The starting design is a 126-residue nanobody against a carrier domain-containing protein from Alphaproteobacteria, with residues numbered sequentially along each chain.

Target: MTDASESQLFSFLREQVAQRTKTSADQIRMDMSLSDLGLQSIDAVLVCGEVEDRFEVEVDPAEIFQHDTLGDFARSIADRMAA

Starting nanobody: QVQLVESGGGLVQAGGSLRLSCAASGNLPDIYLMGWYRQTPGSQRELVATIIMDRLVGAGNTNYVDSVKGRFTISGDNAKNTVYLQMSSLKPEDTAVYYCNLIIWDKVERTVDEYWGQGTQVTVSS

Structure prediction before any mutation:
């Protein structure tokens, strides 16, 4: 996995979360939990689908709930992009 | 085609406990997400807790909003398609209508369906 690909993933996630929580992308940090983000359950499931479509990786809709932070979820996805 | 019925709300003194239940009926897949939200007048619904319901392996991962961690416990009975929210050390700021939520997805059809209960009032007096 390259820094550019990981940067694109993190930027995309920040924008998706910001859009669904009606906040600014620059307020979204990778060490935030779903509860810190204010992300509703359906939106979290939809974000998984958006990541799957954008980066052409398989993402289980429940998977984002298996991580403590947005960053942990993102790293899990980035590892699949490198494979 | 999925219905949710909440119960267990009521009036309780600060420091007290309540247990909410939500029973799901209808066509449910082997794996789905259930959770609890709460809402005060003039505010958006706030996520409280979620749990992955898996018919084969039992209740899965849970998540909580920070304000309830250590005080609330979500659990599930997969045989009855029922989730519970055990609320302890209740505070006046926990006063809200609590809504049960259920989310079903289908990766083949690329669909997500969301269901809500009618809500149950929890009132915590000081």
């Amino acid at each position: 996995m390259t820094d550019a690909s990981e940067s694109q993933l993190f930027s995309f996630l920040r924008e998706q979360v910001a859009q669904r929580t009606k906040t600014s992308a620059d307020q979204i940090r990778m060490d935030m939990s779903l509860s810190d983000l204010g992300l509703q359950s359906i939106d979290a499931v939809l974000v998984c689908g958006e990541v799957e479509d954008r980066f052409e990786v398989e993402v289980d809709p429940a998977e984002i709930f298996q991580h403590d932070t947005l960053g942990d979820f993102a790293r899990s996805i980035a590892d699949r992009m490198a494979a | 085609q999925v219905q949710l019925v909440e119960s267990g709300g009521g009036l309780v003194q600060a420091g007290g406990s309540l247990r909410l239940s939500c029973a799901a009926s209808g066509n449910l897949p082997d794996i789905y997400l259930m959770g609890w939200y709460r809402q005060t007048p003039g505010s958006q619904r706030e996520l409280v807790a979620t749990i992955i319901m898996d018919r084969l392996v039992g209740a899965g991962n849970t998540n909580y909003v920070d304000s309830v961690k250590g005080r609330f416990t979500i659990s599930g009975d997969n045989a009855k398609n029922t989730v519970y929210l055990q609320m302890s050390s209740l505070k006046p700021e926990d006063t809200a209508v609590y809504y049960c939520n259920l989310i079903i997805w289908d990766k083949v059809e690329r669909t997500v369906d969301e269901y809500w209960g009618q809500g149950t009032q929890v009132t915590v007096s000081s």

CDR3 lies across the target's helical I42, V45 and L46, with salt bridges to its acidic E52, D53 and E58. CDR1 and CDR2 meet target F65 and A62, while framework Y37 hydrogen-bonds to target S41. Structures and effects here are all computed rather than measured, each effect coming from a comparison of predicted interfaces. Every round changes the nanobody that is best so far, called the template.

## Round 1: positions 105 and 110

W105N+R110G scores below the template. In CDR3, W105 rests on target P61 and R110 pairs with target D53. The variant has no reliable pose, plausibly because it gives up both a broad ring and a complementary charge.

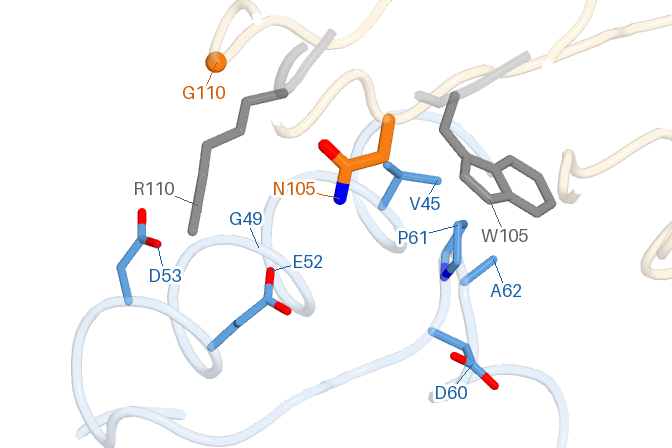
W105N+R110G near target E52, D53 and P61, with old side chains gray, new ones orange and target residues blue. These views use one predicted model apiece and draw its polar contacts as dashes; some don't hold up in repeat predictions, and the text doesn't count them.

## Round 2: positions 101 and 103

N101L+I103P leaves predicted affinity essentially unchanged. L101 reaches target I42, where asparagine only grazed S41, and proline trades I103's hold on target S41 and I42 for V45. Nanobody W105 shifts from target P61 to G49 and E50. Gains and losses may cancel, and the template stays.

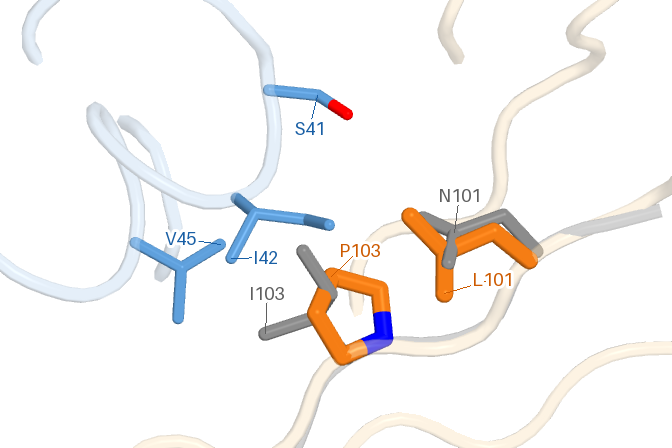
N101L+I103P by target S41, I42 and V45, with the old binder overlaid on the new pose.

## Round 3: positions 33 and 52

For L33A+I52D, the predicted effect is strongly negative, with no dependable pose. Alanine shortens CDR1's cover over target F65, and aspartate puts a charge where CDR2 meets target A62. Both probably suit this nonpolar patch poorly.

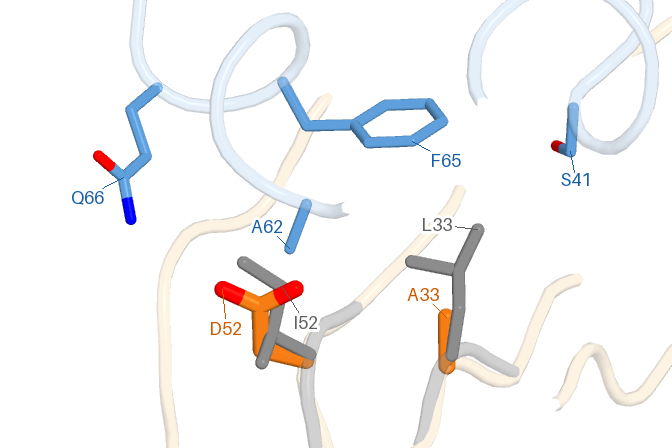
L33A+I52D overlaid on the earlier pose, near target A62 and F65.

## Round 4: positions 103 and 107

I103R+K107H badly underperforms in silico, leaving its placement uncertain. Arginine brings charge to the site against target S41 and I42. Histidine, shorter and mostly neutral, is unlikely to keep K107's salt bridges to target E52 and E58. Either could be responsible.

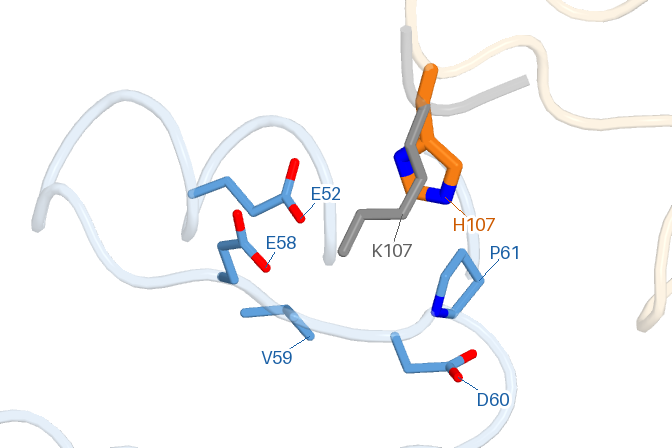
K107H beside target E52, E58 and P61.

## Round 5: positions 101 and 103

Predicted affinity decreases sharply with N101P+I103E, and no convincing complex emerges. Glutamate beside target I42 may be costly to bury, while proline at 101 could disturb the base of CDR3.

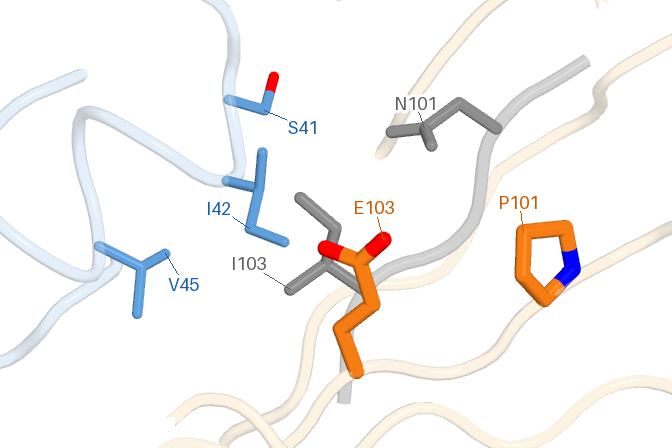
N101P+I103E facing target S41, I42 and V45.

## Round 6: positions 33 and 112

L33G+V112R scores far below the template, without a trustworthy pose. Glycine removes the side chain touching target F65. CDR3's V112 nestles against target I42, V45 and L46, a greasy surface that likely has little use for arginine.

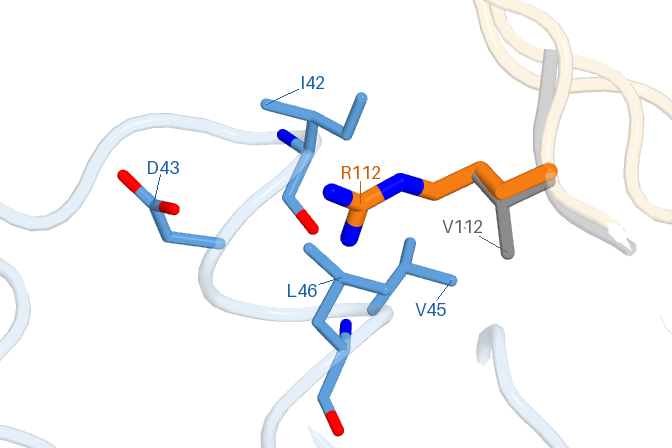
V112R overlaid on the earlier pose, by target I42, V45 and L46.

## Round 7: positions 50 and 103

The predicted effect of T50S+I103F is large and negative, and the pose is unresolved. CDR2's T50 only brushes target S41 and F65. Phenylalanine crowding target S41 and I42 seems the likelier problem, though the changes are not separated.

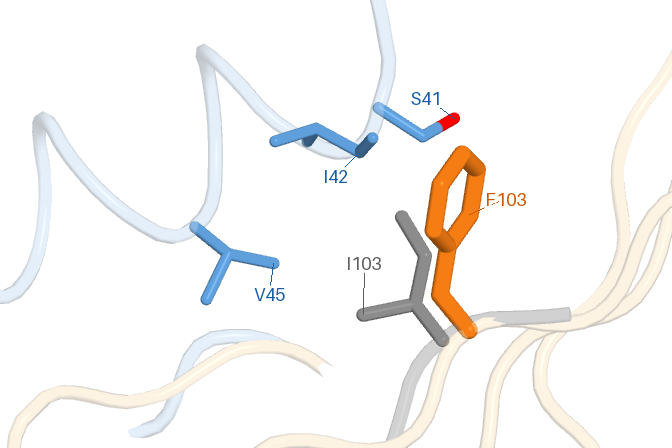
I103F next to target S41, I42 and V45.

## Round 8: positions 33 and 114

L33Y+E114L underperforms heavily in silico and cannot be placed reliably. Tyrosine may be too bulky for leucine's spot against target F65. CDR3's E114 lies on target I42, where leucine looks chemically reasonable, but its own effect is unknown.

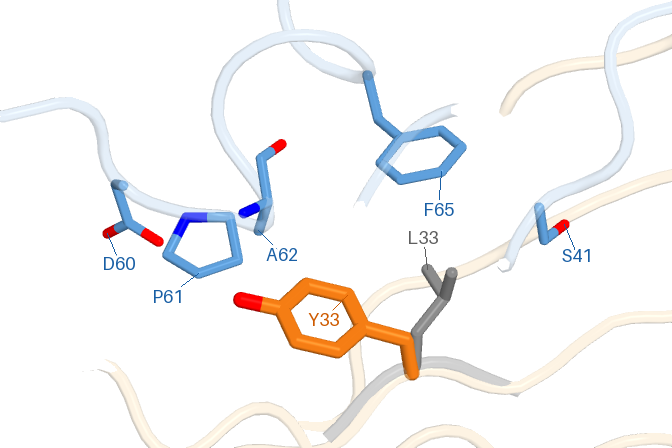
L33Y overlaid on the earlier pose, near target S41, A62 and F65.

## Round 9: positions 52 and 103

With I52L+I103V, predicted affinity increases greatly. L52 keeps target A62 and adds Q66, while the shorter V103 keeps target S41 but loses I42. Elsewhere, the nanobody's Y64 backbone hydrogen-bonds to target S35, its W105 reaches target F65, and its R110 gains a salt bridge to target E52. Subtle reshaping apparently lets the whole face settle better. Both changes enter the template.

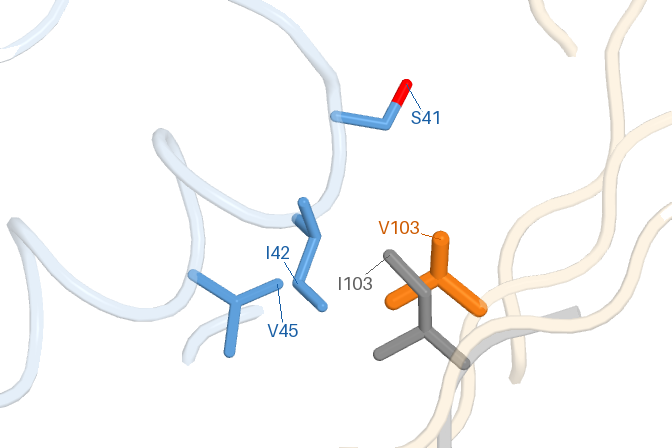
I103V against target S41, I42 and V45.

## Round 10: positions 56 and 106

L56V+D106S scores level with the new template. Neither position, in CDR2 and CDR3 respectively, touches the target consistently before or after, which fits the neutral result. The pair is not kept.

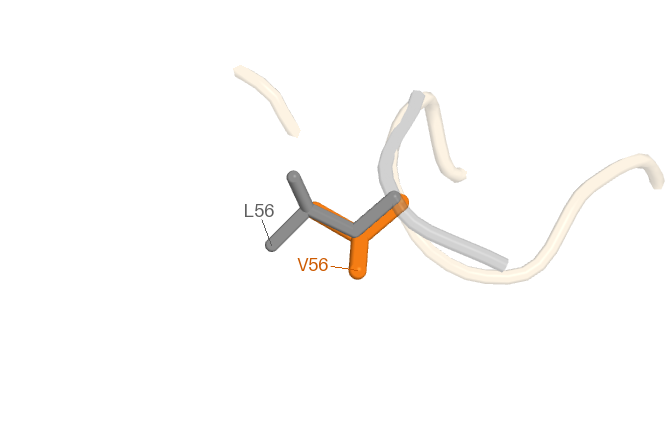
L56V, with no target residue close enough to draw.

## Round 11: positions 31 and 57

I31T+V57R has a negative predicted effect. CDR1's position 31 loses a glancing touch on target A62, and CDR2's 57 makes no lasting contact either way. The damage may be indirect: the nanobody's L52, Y64 and W105 lose their recently gained contacts with target Q66, S35 and F65, although its N63 now leans on target F65.

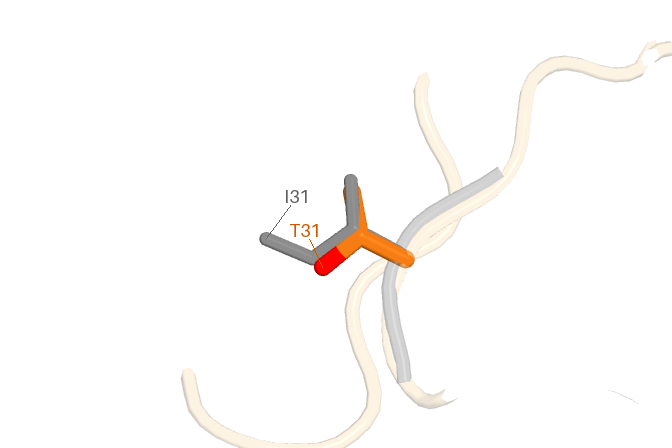
I31T with the old binder overlaid on the new pose and no target residue within drawing range.

## Round 12: positions 33 and 107

L33V+K107L outperforms the template in silico by a wide margin. V33 keeps target F65 but releases S41. L107 lies against target D60, giving up lysine's salt bridge to target E52, hydrogen bond to the V59 backbone and contact with P61. Nanobody Y37 also loses a hydrogen bond to target S41, and nanobody W105 leaves F65.

These losses don't explain the gain, but they show that lysine's salt bridge is dispensable in this combination. Both changes carry forward.

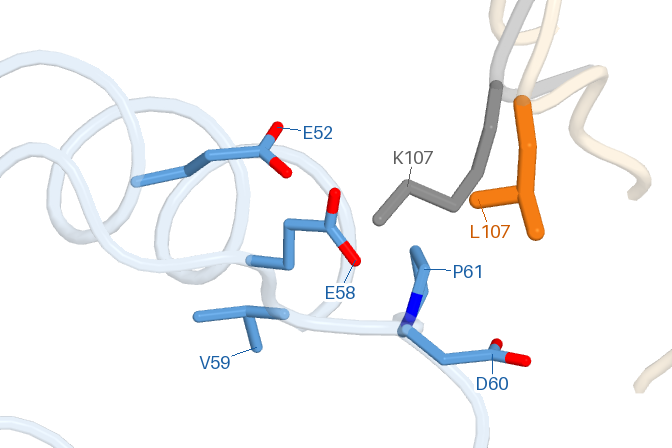
K107L alongside target E52, V59, D60 and P61.

## Round 13: positions 50 and 101

Predicted affinity decreases with T50H+N101H. H50 contacts target L34 and F65 and hydrogen-bonds to S41, which threonine merely skimmed. H101, like asparagine, hardly meets target S41. The added contacts don't account for the result; fitting the rings may carry a cost.

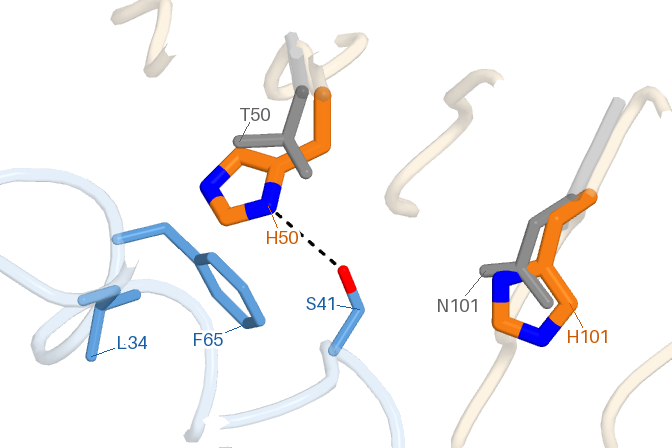
T50H+N101H near target L34, S41 and F65.

## Round 14: positions 107 and 114

L107E+E114I scores well below the template, with no credible pose. Glutamate replaces leucine against target D60, so repulsion is a plausible cause. Isoleucine replaces the glutamate lying on target I42, and its share is unclear.

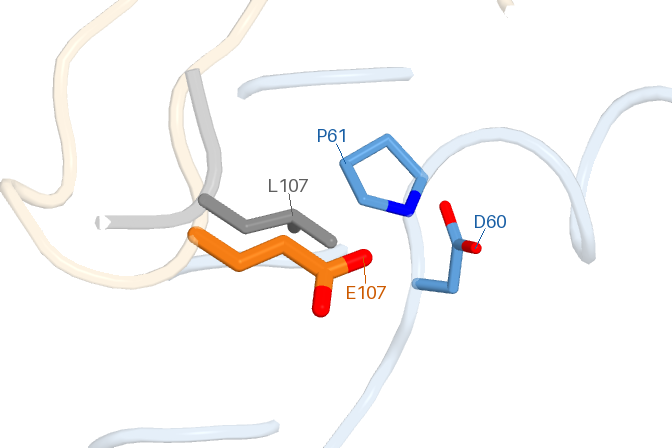
L107E beside target D60 and P61.

## Round 15: positions 103 and 105

V103L+W105I gives a strongly negative predicted effect and no settled pose. In this template, V103 fits against target S41 and I42, while W105 spans target V45, P61 and A62. Leucine may fit the first site poorly, and isoleucine probably cannot cover the second.

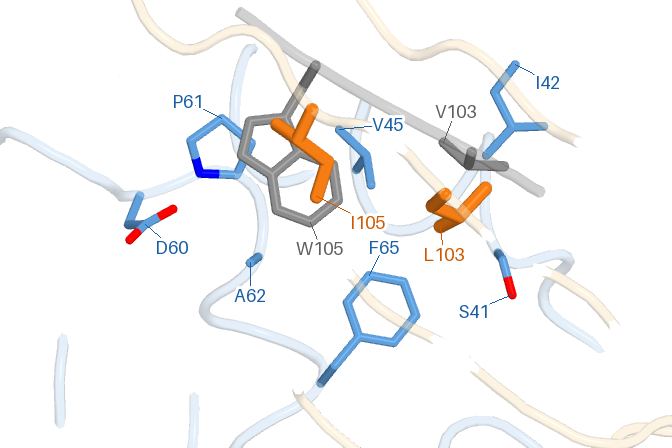
V103L+W105I among target S41, I42, V45, P61 and A62.

## Round 16: positions 33 and 52

V33I+L52I underperforms in silico. I33 touches target F65 just as valine does. I52 retains target F65 and Q66 but loses leucine's contact with A62, while nanobody L107 picks up target P61. Branching at 52 may matter, though the extra carbon at 33 could too.

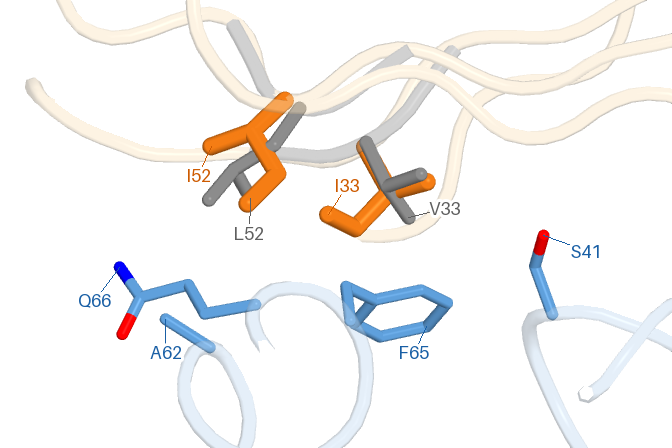
V33I+L52I around target A62, F65 and Q66.

## What the predictions favor

The best design comes from round 12. It carries L33V+I52L+I103V+K107L, has a confidently modelled interface and scores far above the start.

Final nanobody: QVQLVESGGGLVQAGGSLRLSCAASGNLPDIYVMGWYRQTPGSQRELVATILMDRLVGAGNTNYVDSVKGRFTISGDNAKNTVYLQMSSLKPEDTAVYYCNLVIWDLVERTVDEYWGQGTQVTVSS

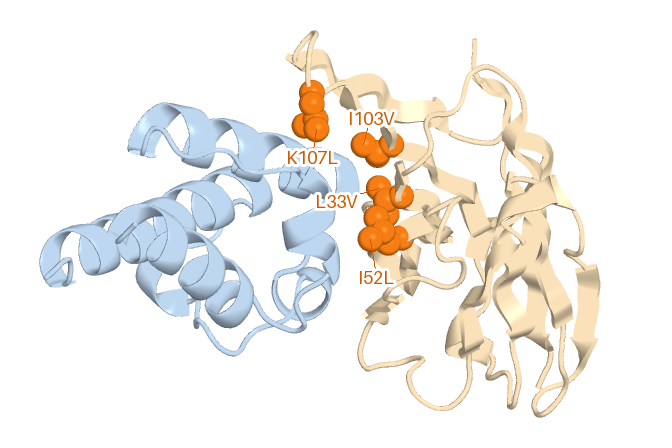
The final complex, with the target pale blue, the binder pale orange and side chains that differ from the start as orange spheres.

The predictions favor modest aliphatic side chains on two target patches: nanobody V33 and L52 over target A62, F65 and Q66, and nanobody V103 and V112 over target S41, I42, V45 and L46. Between them, nanobody W105 supplies a broad ring across target V45, P61 and A62.

Polar contacts complete the modelled interface. Nanobody R110 pairs with target E52 and D53, and framework Y37, N61, N63 and Y64 hydrogen-bond to target S41, F65 and S35. At nanobody position 107, beside target D60, neutral leucine serves well.

Because all changes come in pairs, individual preferences remain inferences. On the nanobody, the predictions argue against charge at 52, 103 or 112, an acid at 107, aromatic bulk at 33 or 103, cutting 33 down to alanine or glycine, and shrinking W105. They favor close shape matching over simply adding contacts.